# Side-chain swaps in a minibinder against (S)-2-haloacid dehalogenase

The target is a bacterial (S)-2-haloacid dehalogenase.

Target sequence: METGVKKLITFDVYSALFDIAGSIAPRVASRLSLPETDARAFFALWRDKQMERLQLSNSLDGERVPFRDATRQSFDYAVRLHRLEVSPDIREELVAAWDEIDPWPEAESVVRAVKDRGYQTAILSNGDEAMLKAVAGRIGNPFDHIFSSEHADRYKPHPAVYRLPQQRLGLSPAEILHVAGSRTDALGAAAAGLECYWSNRAGDAVLDPRYAPTYDARDLTDLAAILQAS

Starting binder sequence: MTADEREMIELIEQSFAFMDAGEKNLALVMGVRMRRLTAKMRAEGSDSPRAQELMAVAEQLTAALEGGDYAEFYRVRDAYRRSR

The two are predicted to dock like this:
């Protein structure tokens, strides 16, 4: 009957903690001289193809393609599909904007509340380590650890990524709760045997009921209360 | 048929193909391109009956895609296909 006593809370970054569309789409509009609605469409395609390229890396690449390179490749795809011309300098500026994203309004306070309750906190993300360090600084760096898919040479939902905290800290799966921001991450965490809090802002659906998150909430605000009750 | 009218037809058909493939974000990009082409055609004074018809269809498809109203998208598609 023993349920694991949680010791570590891991957090996804690029959906769970940060408003990437709200941070980057305005810069796309400004730098590419696009109407706001067109810039949102550009960013949506850019992000969608970035995520696709990351997942394909597990199958196609001998070595993990860096997250920043996948970000460049998907940017170039979006430029081609929109039939735009973009200078190398603007391209690199917009790719670098991923280091300058803003957190969701509640994100920092929720992570600090989790720490105040005695849990360790960590990033567990597909981002390259250097990128994750940059964005952790944007939220006041409330994390005890940073685990990057770079450390596993694989991308989510590959189980090697979710095993990083277990391997590095000597924890069992029962001692870890993962906070996911996307359907794929929630599925991957559950399939790896972790309890998962899905910050499901879009109201997305579970893809495979065999690998459902433990909690399905609309944002981060319920996390601390759930941890107190467990 | 003008080059712009031909391009608009191609964009309309590409939006249908992407939606059929389940690629909503790619279909939306076709909507963005259709809006840009409509603006160009209007600025140049394109007003033939075919140009007006193509611009009206493109605007309906784009608005449906932007609003996530896929039932409306398919209604416009079906009407467009019947009129060809």
């Amino acid at each position: 009957m023993e349920t694991g006593v949680k010791k570590l809370i891991t957090f996804d970054v690029y959906s769970a903690l940060f408003d990437i569309a709200g941070s980057i789409a305005p810069r796309v509009a400004s730098r590419l001289s696009l109407p706001e609605t067109d810039a949102r469409a550009f960013f949506a395609l850019w992000r969608d193809k970035q995520m696709e390229r990351l997942q394909l890396s597990n199958s196609l690449d001998g070595e993990r393609v860096p997250f920043r390179d996948a970000t460049r490749q998907s940017f170039d795809y979006a430029v081609r599909l929109h039939r735009l011309e973009v200078s190398p300098d603007i391209r690199e500026e917009l790719v670098a904007a991923w280091d300058e994203i803003d957190p969701w309004p509640e994100a920092e306070s929720v992570v600090r509340a989790v720490k105040d309750r005695g849990y360790q906190t960590a990033i567990l993300s597909n981002g390259d380590e250097a990128m994750l360090k940059a964005v952790a600084g944007r939220i006041g760096n409330p994390f005890d650890h940073i685990f990057s898919s770079e450390h596993a040479d694989r991308y989510k939902p590959h189980p090697a990524v979710y095993r990083l905290p277990q391997q590095r800290l000597g924890l069992s799966p029962a001692e870890i709760l993962h906070v996911a921001g996307s359907r794929t991450d929630a599925l991957g965490a559950a399939a790896a045997g972790l309890e998962c809090y899905w910050s499901n802002r879009a109201g997305d659906a579970v893809l495979d009921p065999r690998y459902a998150p433990t909690y399905d909430a609309r944002d981060l605000t319920d996390l601390a209360a759930i941890l107190q009750a467990s | 048929m003008t080059a712009d009218e031909r391009e608009m037809i191609e964009l309309i058909e590409q939006s249908f193909a992407f939606m059929d493939a389940g690629e909503k974000n790619l279909a939306l990009v076709m909507g963005v391109r259709m809006r840009r082409l409509t603006a160009k055609m209007r600025a140049e004074g394109s007003d033939s009956p075919r140009a007006q018809e193509l611009m009206a269809v493109a605007e309906q498809l784009t608005a449906a895609l932007e609003g996530g109203d896929y039932a409306e998208f398919y209604r416009v598609r079906d009407a467009y296909r019947r009129s060809r």

All structures are modeled, and the changes in binding are estimates drawn from them that no experiment has tested.

## Binder helix 2, opposite target D38 and R83

The swap V32A, in the binder's second helix, is computed to be unfavorable relative to the starting design. The valine rests against target D38 and H82, whereas the alanine variant cannot be placed on the target with confidence. Alanine may be too short to fill this space, but there are no reliable new contacts to check that against. V32 stays.

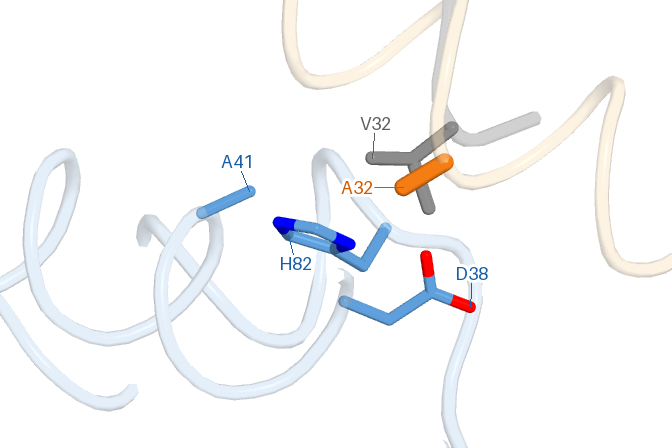
Binder V32A beside target D38, A41 and H82, with the old side chain in gray, the new one in orange and target residues in blue. Each close-up shows one of several predicted models, with close polar atoms joined by dashes; the text follows the consensus of the predictions, so the two can differ.

R33V, at the next position, greatly improves predicted binding. The original arginine lies against target H82 and R83, which brings its positive charge close to that of R83. Valine touches the same residues without the repulsion. Binder helix 1 now also engages target R83, through salt bridges from E7 and E10 and packing from L11. Some contacts lapse, those of binder L26, L28 and V32 with target L45, A41 and H82, respectively. Removing the competing charge probably lets R83 settle among acidic partners, outweighing these losses. This variant becomes the working design.

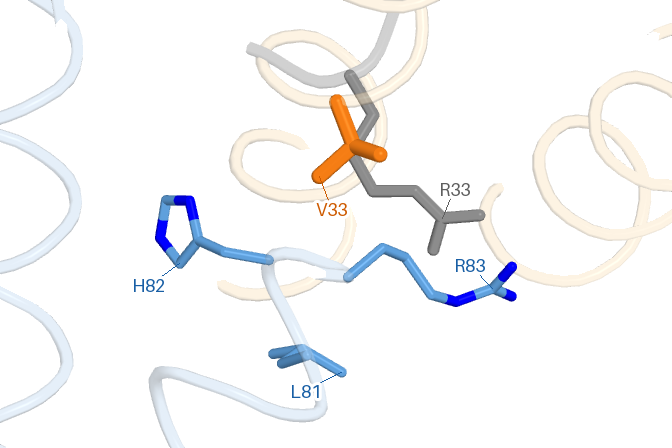
Binder R33V with target L81, H82 and R83.

Adding V32Y leaves predicted binding essentially unchanged. In the working design, V32 touches only target D38, while the larger tyrosine also reaches T37 and A41. Binder R36 changes partners too, gaining a contact with target L34 and a salt bridge with D38 but losing its hydrogen bond to the R83 backbone. The gains and the loss may cancel, and the swap is not adopted.

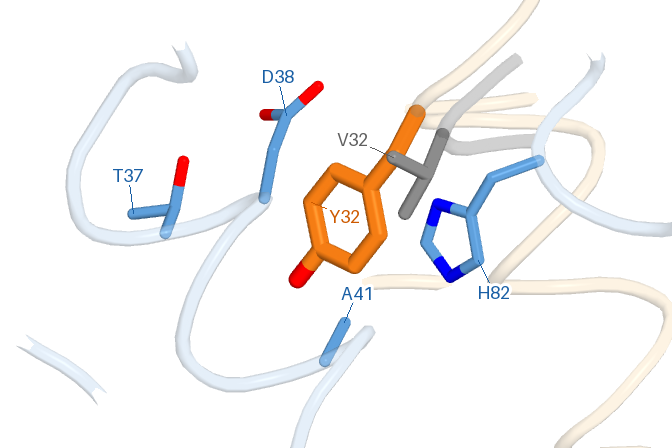
Binder V32Y with target T37, D38, A41 and H82.

With V32H, predicted binding is reduced. Histidine lies against target D38 as valine does and reaches nothing new, while binder R36 again loses its hydrogen bond to the target R83 backbone. This ring seems to carry the same cost as tyrosine without the broader contact.

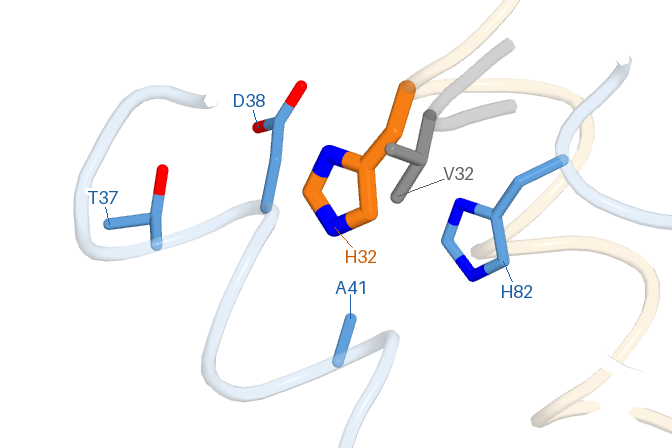
Binder V32H with target T37, D38, A41 and H82.

## The helix end at target H82

R36L, further along binder helix 2, is computed to be strongly unfavorable. The arginine hydrogen bonds to the backbone of target H82 and R83, where a helix gives way to a loop. Such helix ends typically expose carbonyl oxygens, which suit a long, positively charged donor. Leucine's side chain cannot make these bonds, a plausible reason why the variant has no dependable bound arrangement.

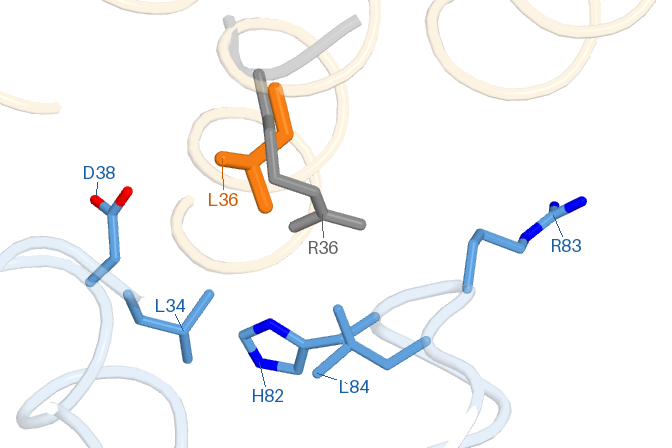
Binder R36L with target L34, D38, H82, R83 and L84.

Predicted binding also falls with V33Q. Glutamine trades the valine's packing against target H82 and R83 for a hydrogen bond to the H82 backbone. Target R83 loses its contacts with binder E10, L11 and Q14, while binder E23 gains a salt bridge with target K49 but approaches the like-charged D48 and E52. Together with the arginine result, this suggests that a long polar side chain at position 33 keeps helix 1 from fully engaging R83. V33 is retained.

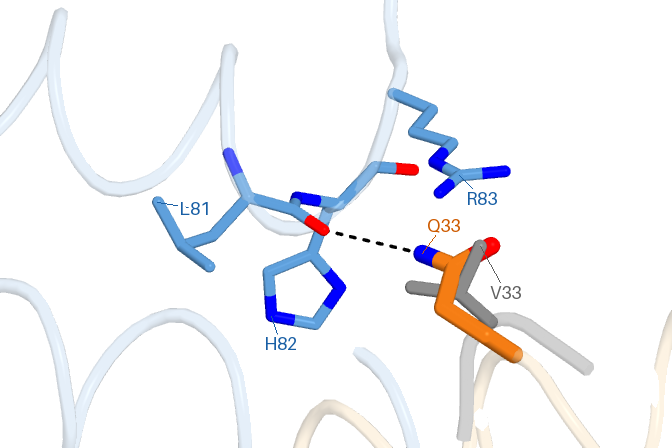
Binder V33Q with target L81, H82 and R83.

R36Y sharply reduces predicted binding. As with leucine, the model finds no convincing placement for the binder. Tyrosine can donate a hydrogen bond, but its rigid, neutral ring is probably a poor substitute for arginine at the backbone of target H82 and R83. The working design keeps R36.

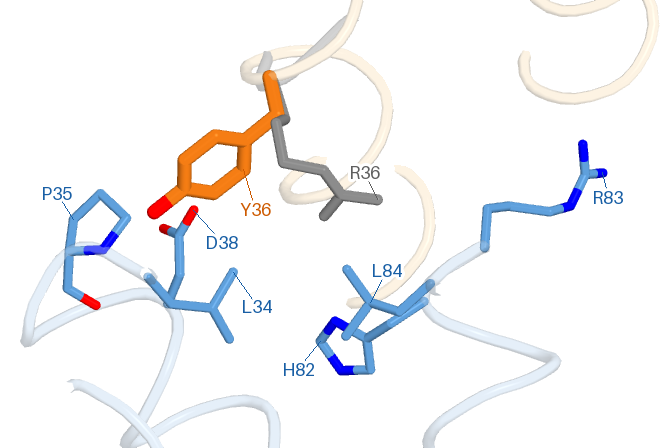
Binder R36Y, laid onto the earlier design's pose, with target L34, P35, D38, H82, R83 and L84.

## The charged side chains of target D38 and R83

The helix 2 swap R35Y is computed to be highly unfavorable. R35 forms a salt bridge with target D38, whereas tyrosine finds no consistent partner on the target. The hydrogen bond from binder R36 to the target R83 backbone disappears as well. Losing these polar links with nothing in return likely accounts for the drop.

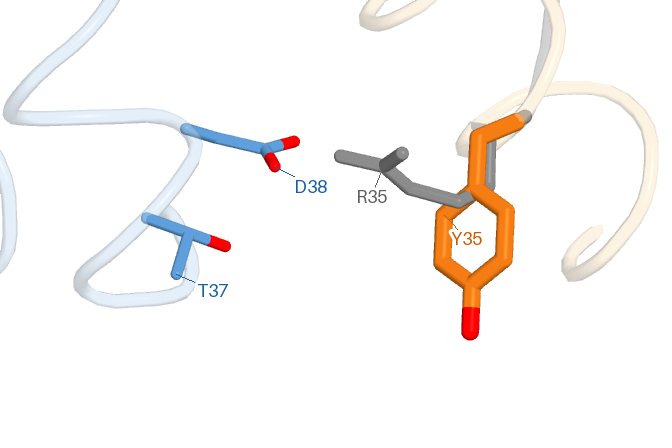
Binder R35Y with target T37 and D38.

In binder helix 1, L11F lowers predicted binding. Leucine and phenylalanine both sit against target R83, but with the ring present, binder E7 loses its salt bridge to R83 and binder M30 loses touch with target L81. Binder V32 regains contact with target H82. The added bulk appears to disturb more of its surroundings than it improves, and L11 stays.

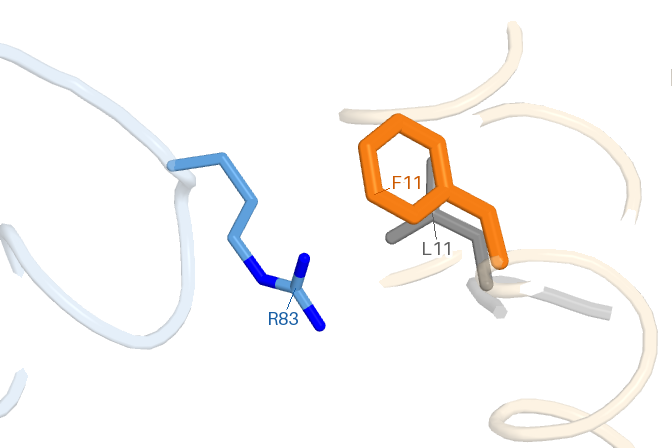
Binder L11F with target R83.

Back on helix 2, V32K is computed to be unfavorable. Lysine keeps the valine's contact with target D38, adds a salt bridge to it and reaches target A41, so the contacts do not explain the result. One possibility is that ordering a flexible lysine and stripping water from its charge costs more than the salt bridge returns.

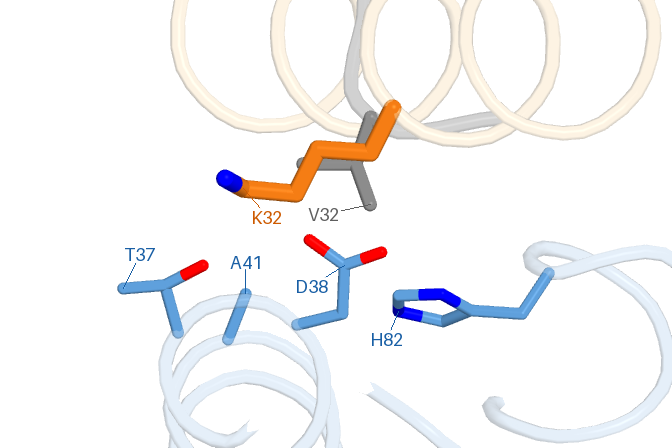
Binder V32K with target T37, D38, A41 and H82.

## The nonpolar patch around target L45 and L81

V29L, in binder helix 2, causes a large reduction in predicted binding. The valine nestles against target L81 and H82, and the leucine variant yields no trustworthy model of the complex. Although both residues are hydrophobic, leucine is longer and branches further from the backbone, which a snug site may not tolerate. The working design still carries only R33V.

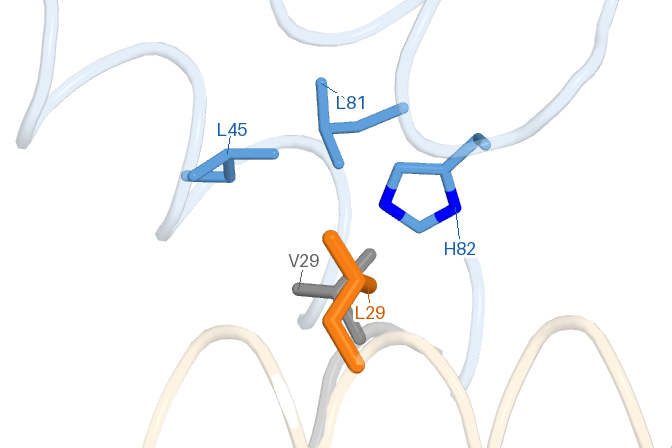
Binder V29L with target L45, L81 and H82.

L26A, near the start of the same helix, is computed to be favorable. The leucine only grazes target L45, Y77 and L81, and alanine stays in light contact with L45 and L81, so little packing is sacrificed. In the adjoining binder loop, E23 gains a salt bridge with target K49, though it also nears the acidic D48 and E52. Binder E10 loses its salt bridge with target R83. These mixed changes give no clear cause, but a smaller side chain may let this end of the helix seat more easily. L26A joins R33V in the working design.

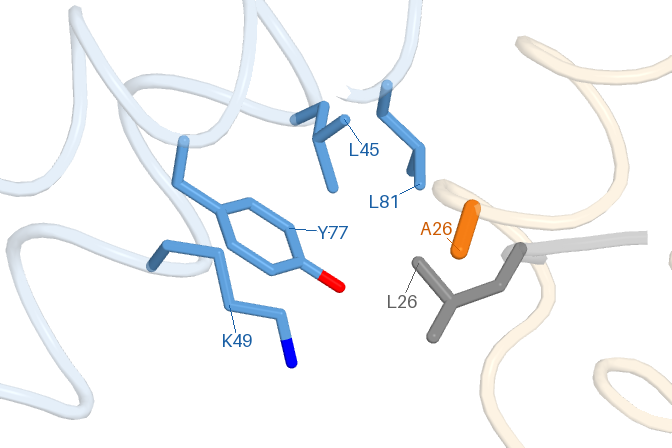
Binder L26A with target L45, K49, Y77 and L81.

## The target helix from T37 to A41

On this new background, V32Y improves predicted binding. Valine here touches target D38 and H82, while tyrosine spreads across T37, D38 and A41. Binder R36 gains a hydrogen bond to target H82, and binder E66 is no longer close to the like-charged target D38. Lost are the hydrogen bond from binder N25 to target D48 and the salt bridge from binder R35 to target D38.

The tyrosine touches the same residues as when it made no difference, so the benefit probably depends on its surroundings. Notably, R36 this time gives up no backbone bond. V32Y is carried forward.

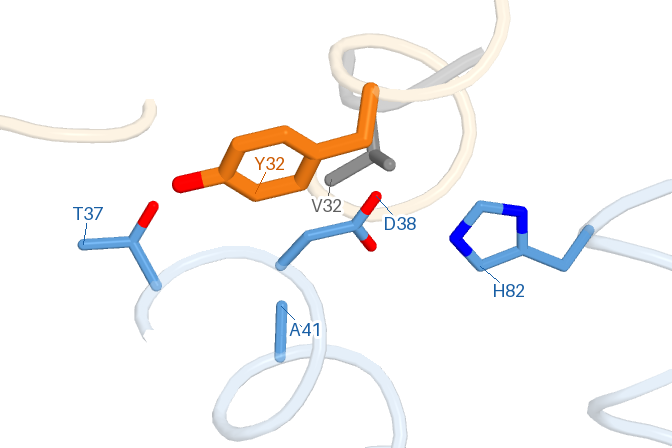
Binder V32Y with target T37, D38, A41 and H82.

## Binder helix 1 and the start of helix 2

Predicted binding is about the same after L11V. In the current working design, L11 only brushes target R83, and valine does likewise. Such a marginal contact apparently tolerates a smaller side chain, in contrast to the earlier enlargement to phenylalanine. L11 is kept.

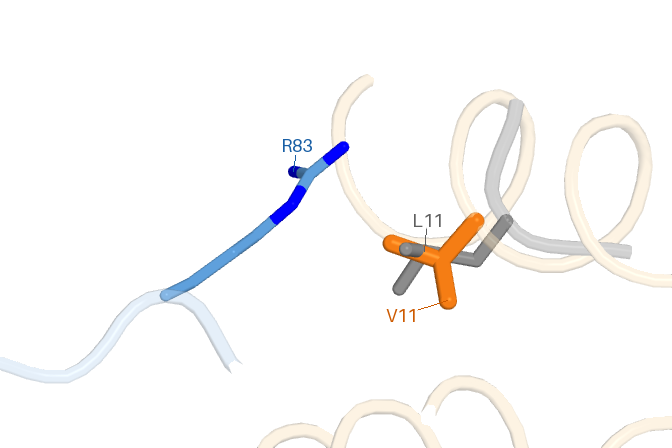
Binder L11V with target R83.

M19Q, also in helix 1, is computed to be neutral. Neither methionine nor glutamine makes lasting contact with the target, which fits the lack of effect. Binder V33 picks up a contact with target R83 without evident benefit, and the swap is not adopted.

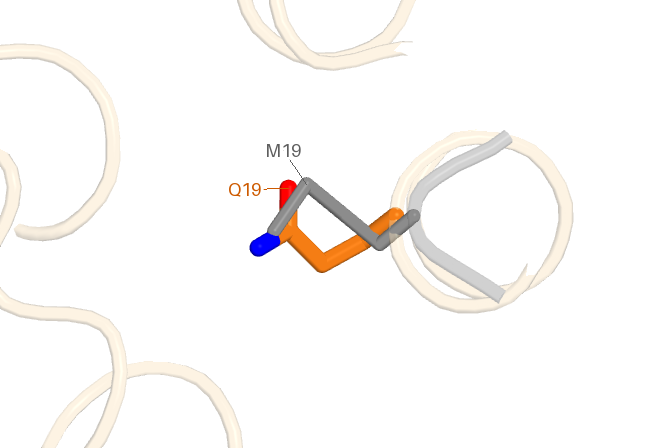
Binder M19Q, with no target residue close enough to be drawn.

With A26W, in helix 2, predicted binding is greatly reduced. Where alanine only skims target L45 and L81, tryptophan presses against L45, K49 and L81 and hydrogen bonds to Y77. Binder V33 and R36 also gain contacts with target R83 and L84, respectively. Binder E23, however, loses its salt bridge with target K49, along with its proximity to D48 and E52. The contacts alone do not account for so large a drop. Since alanine also outperforms leucine, bulk at position 26 may hinder the seating of this end of the helix.

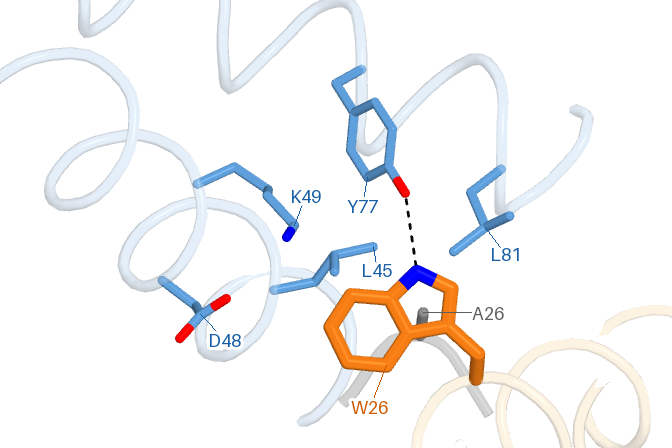
Binder A26W with target L45, D48, K49, Y77 and L81.

## The interface as a whole

The best design is L26A/V32Y/R33V, whose predicted binding is greatly improved over the start and whose interface is modeled with confidence.

Final binder sequence: MTADEREMIELIEQSFAFMDAGEKNAALVMGYVMRRLTAKMRAEGSDSPRAQELMAVAEQLTAALEGGDYAEFYRVRDAYRRSR

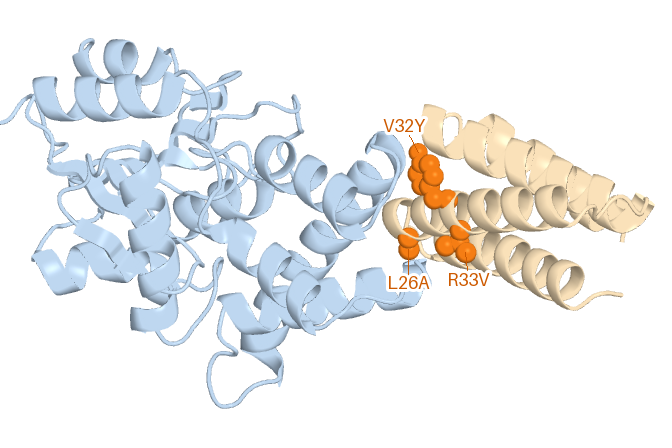
The final complex, with the target in pale blue, the binder in pale orange and the side chains that differ from the start as orange spheres.

The predictions favor a binder helix that lays compact nonpolar side chains against target A41, L45, L81 and H82. Binder V29 is central, supported by L28, M30 and V33, with F18 joining from helix 1. Position 26 does best when small. Position 32 can use a tyrosine across target T37, D38 and A41, although its computed benefit appears only alongside A26.

Around this core, the models favor acidic and polar partners for target R83, supplied by binder E7, E10 and Q14, and an arginine at binder position 36 to bond with the backbone at target H82. Arginine is also preferred to tyrosine at position 35, though its salt bridge is absent from the final model.

The predictions argue against arginine or glutamine at binder position 33, extra bulk at 11, 26 or 29, leucine or tyrosine at 36, and alanine, histidine or lysine at 32. On this surface, an added salt bridge or broader packing does not by itself ensure better predicted binding.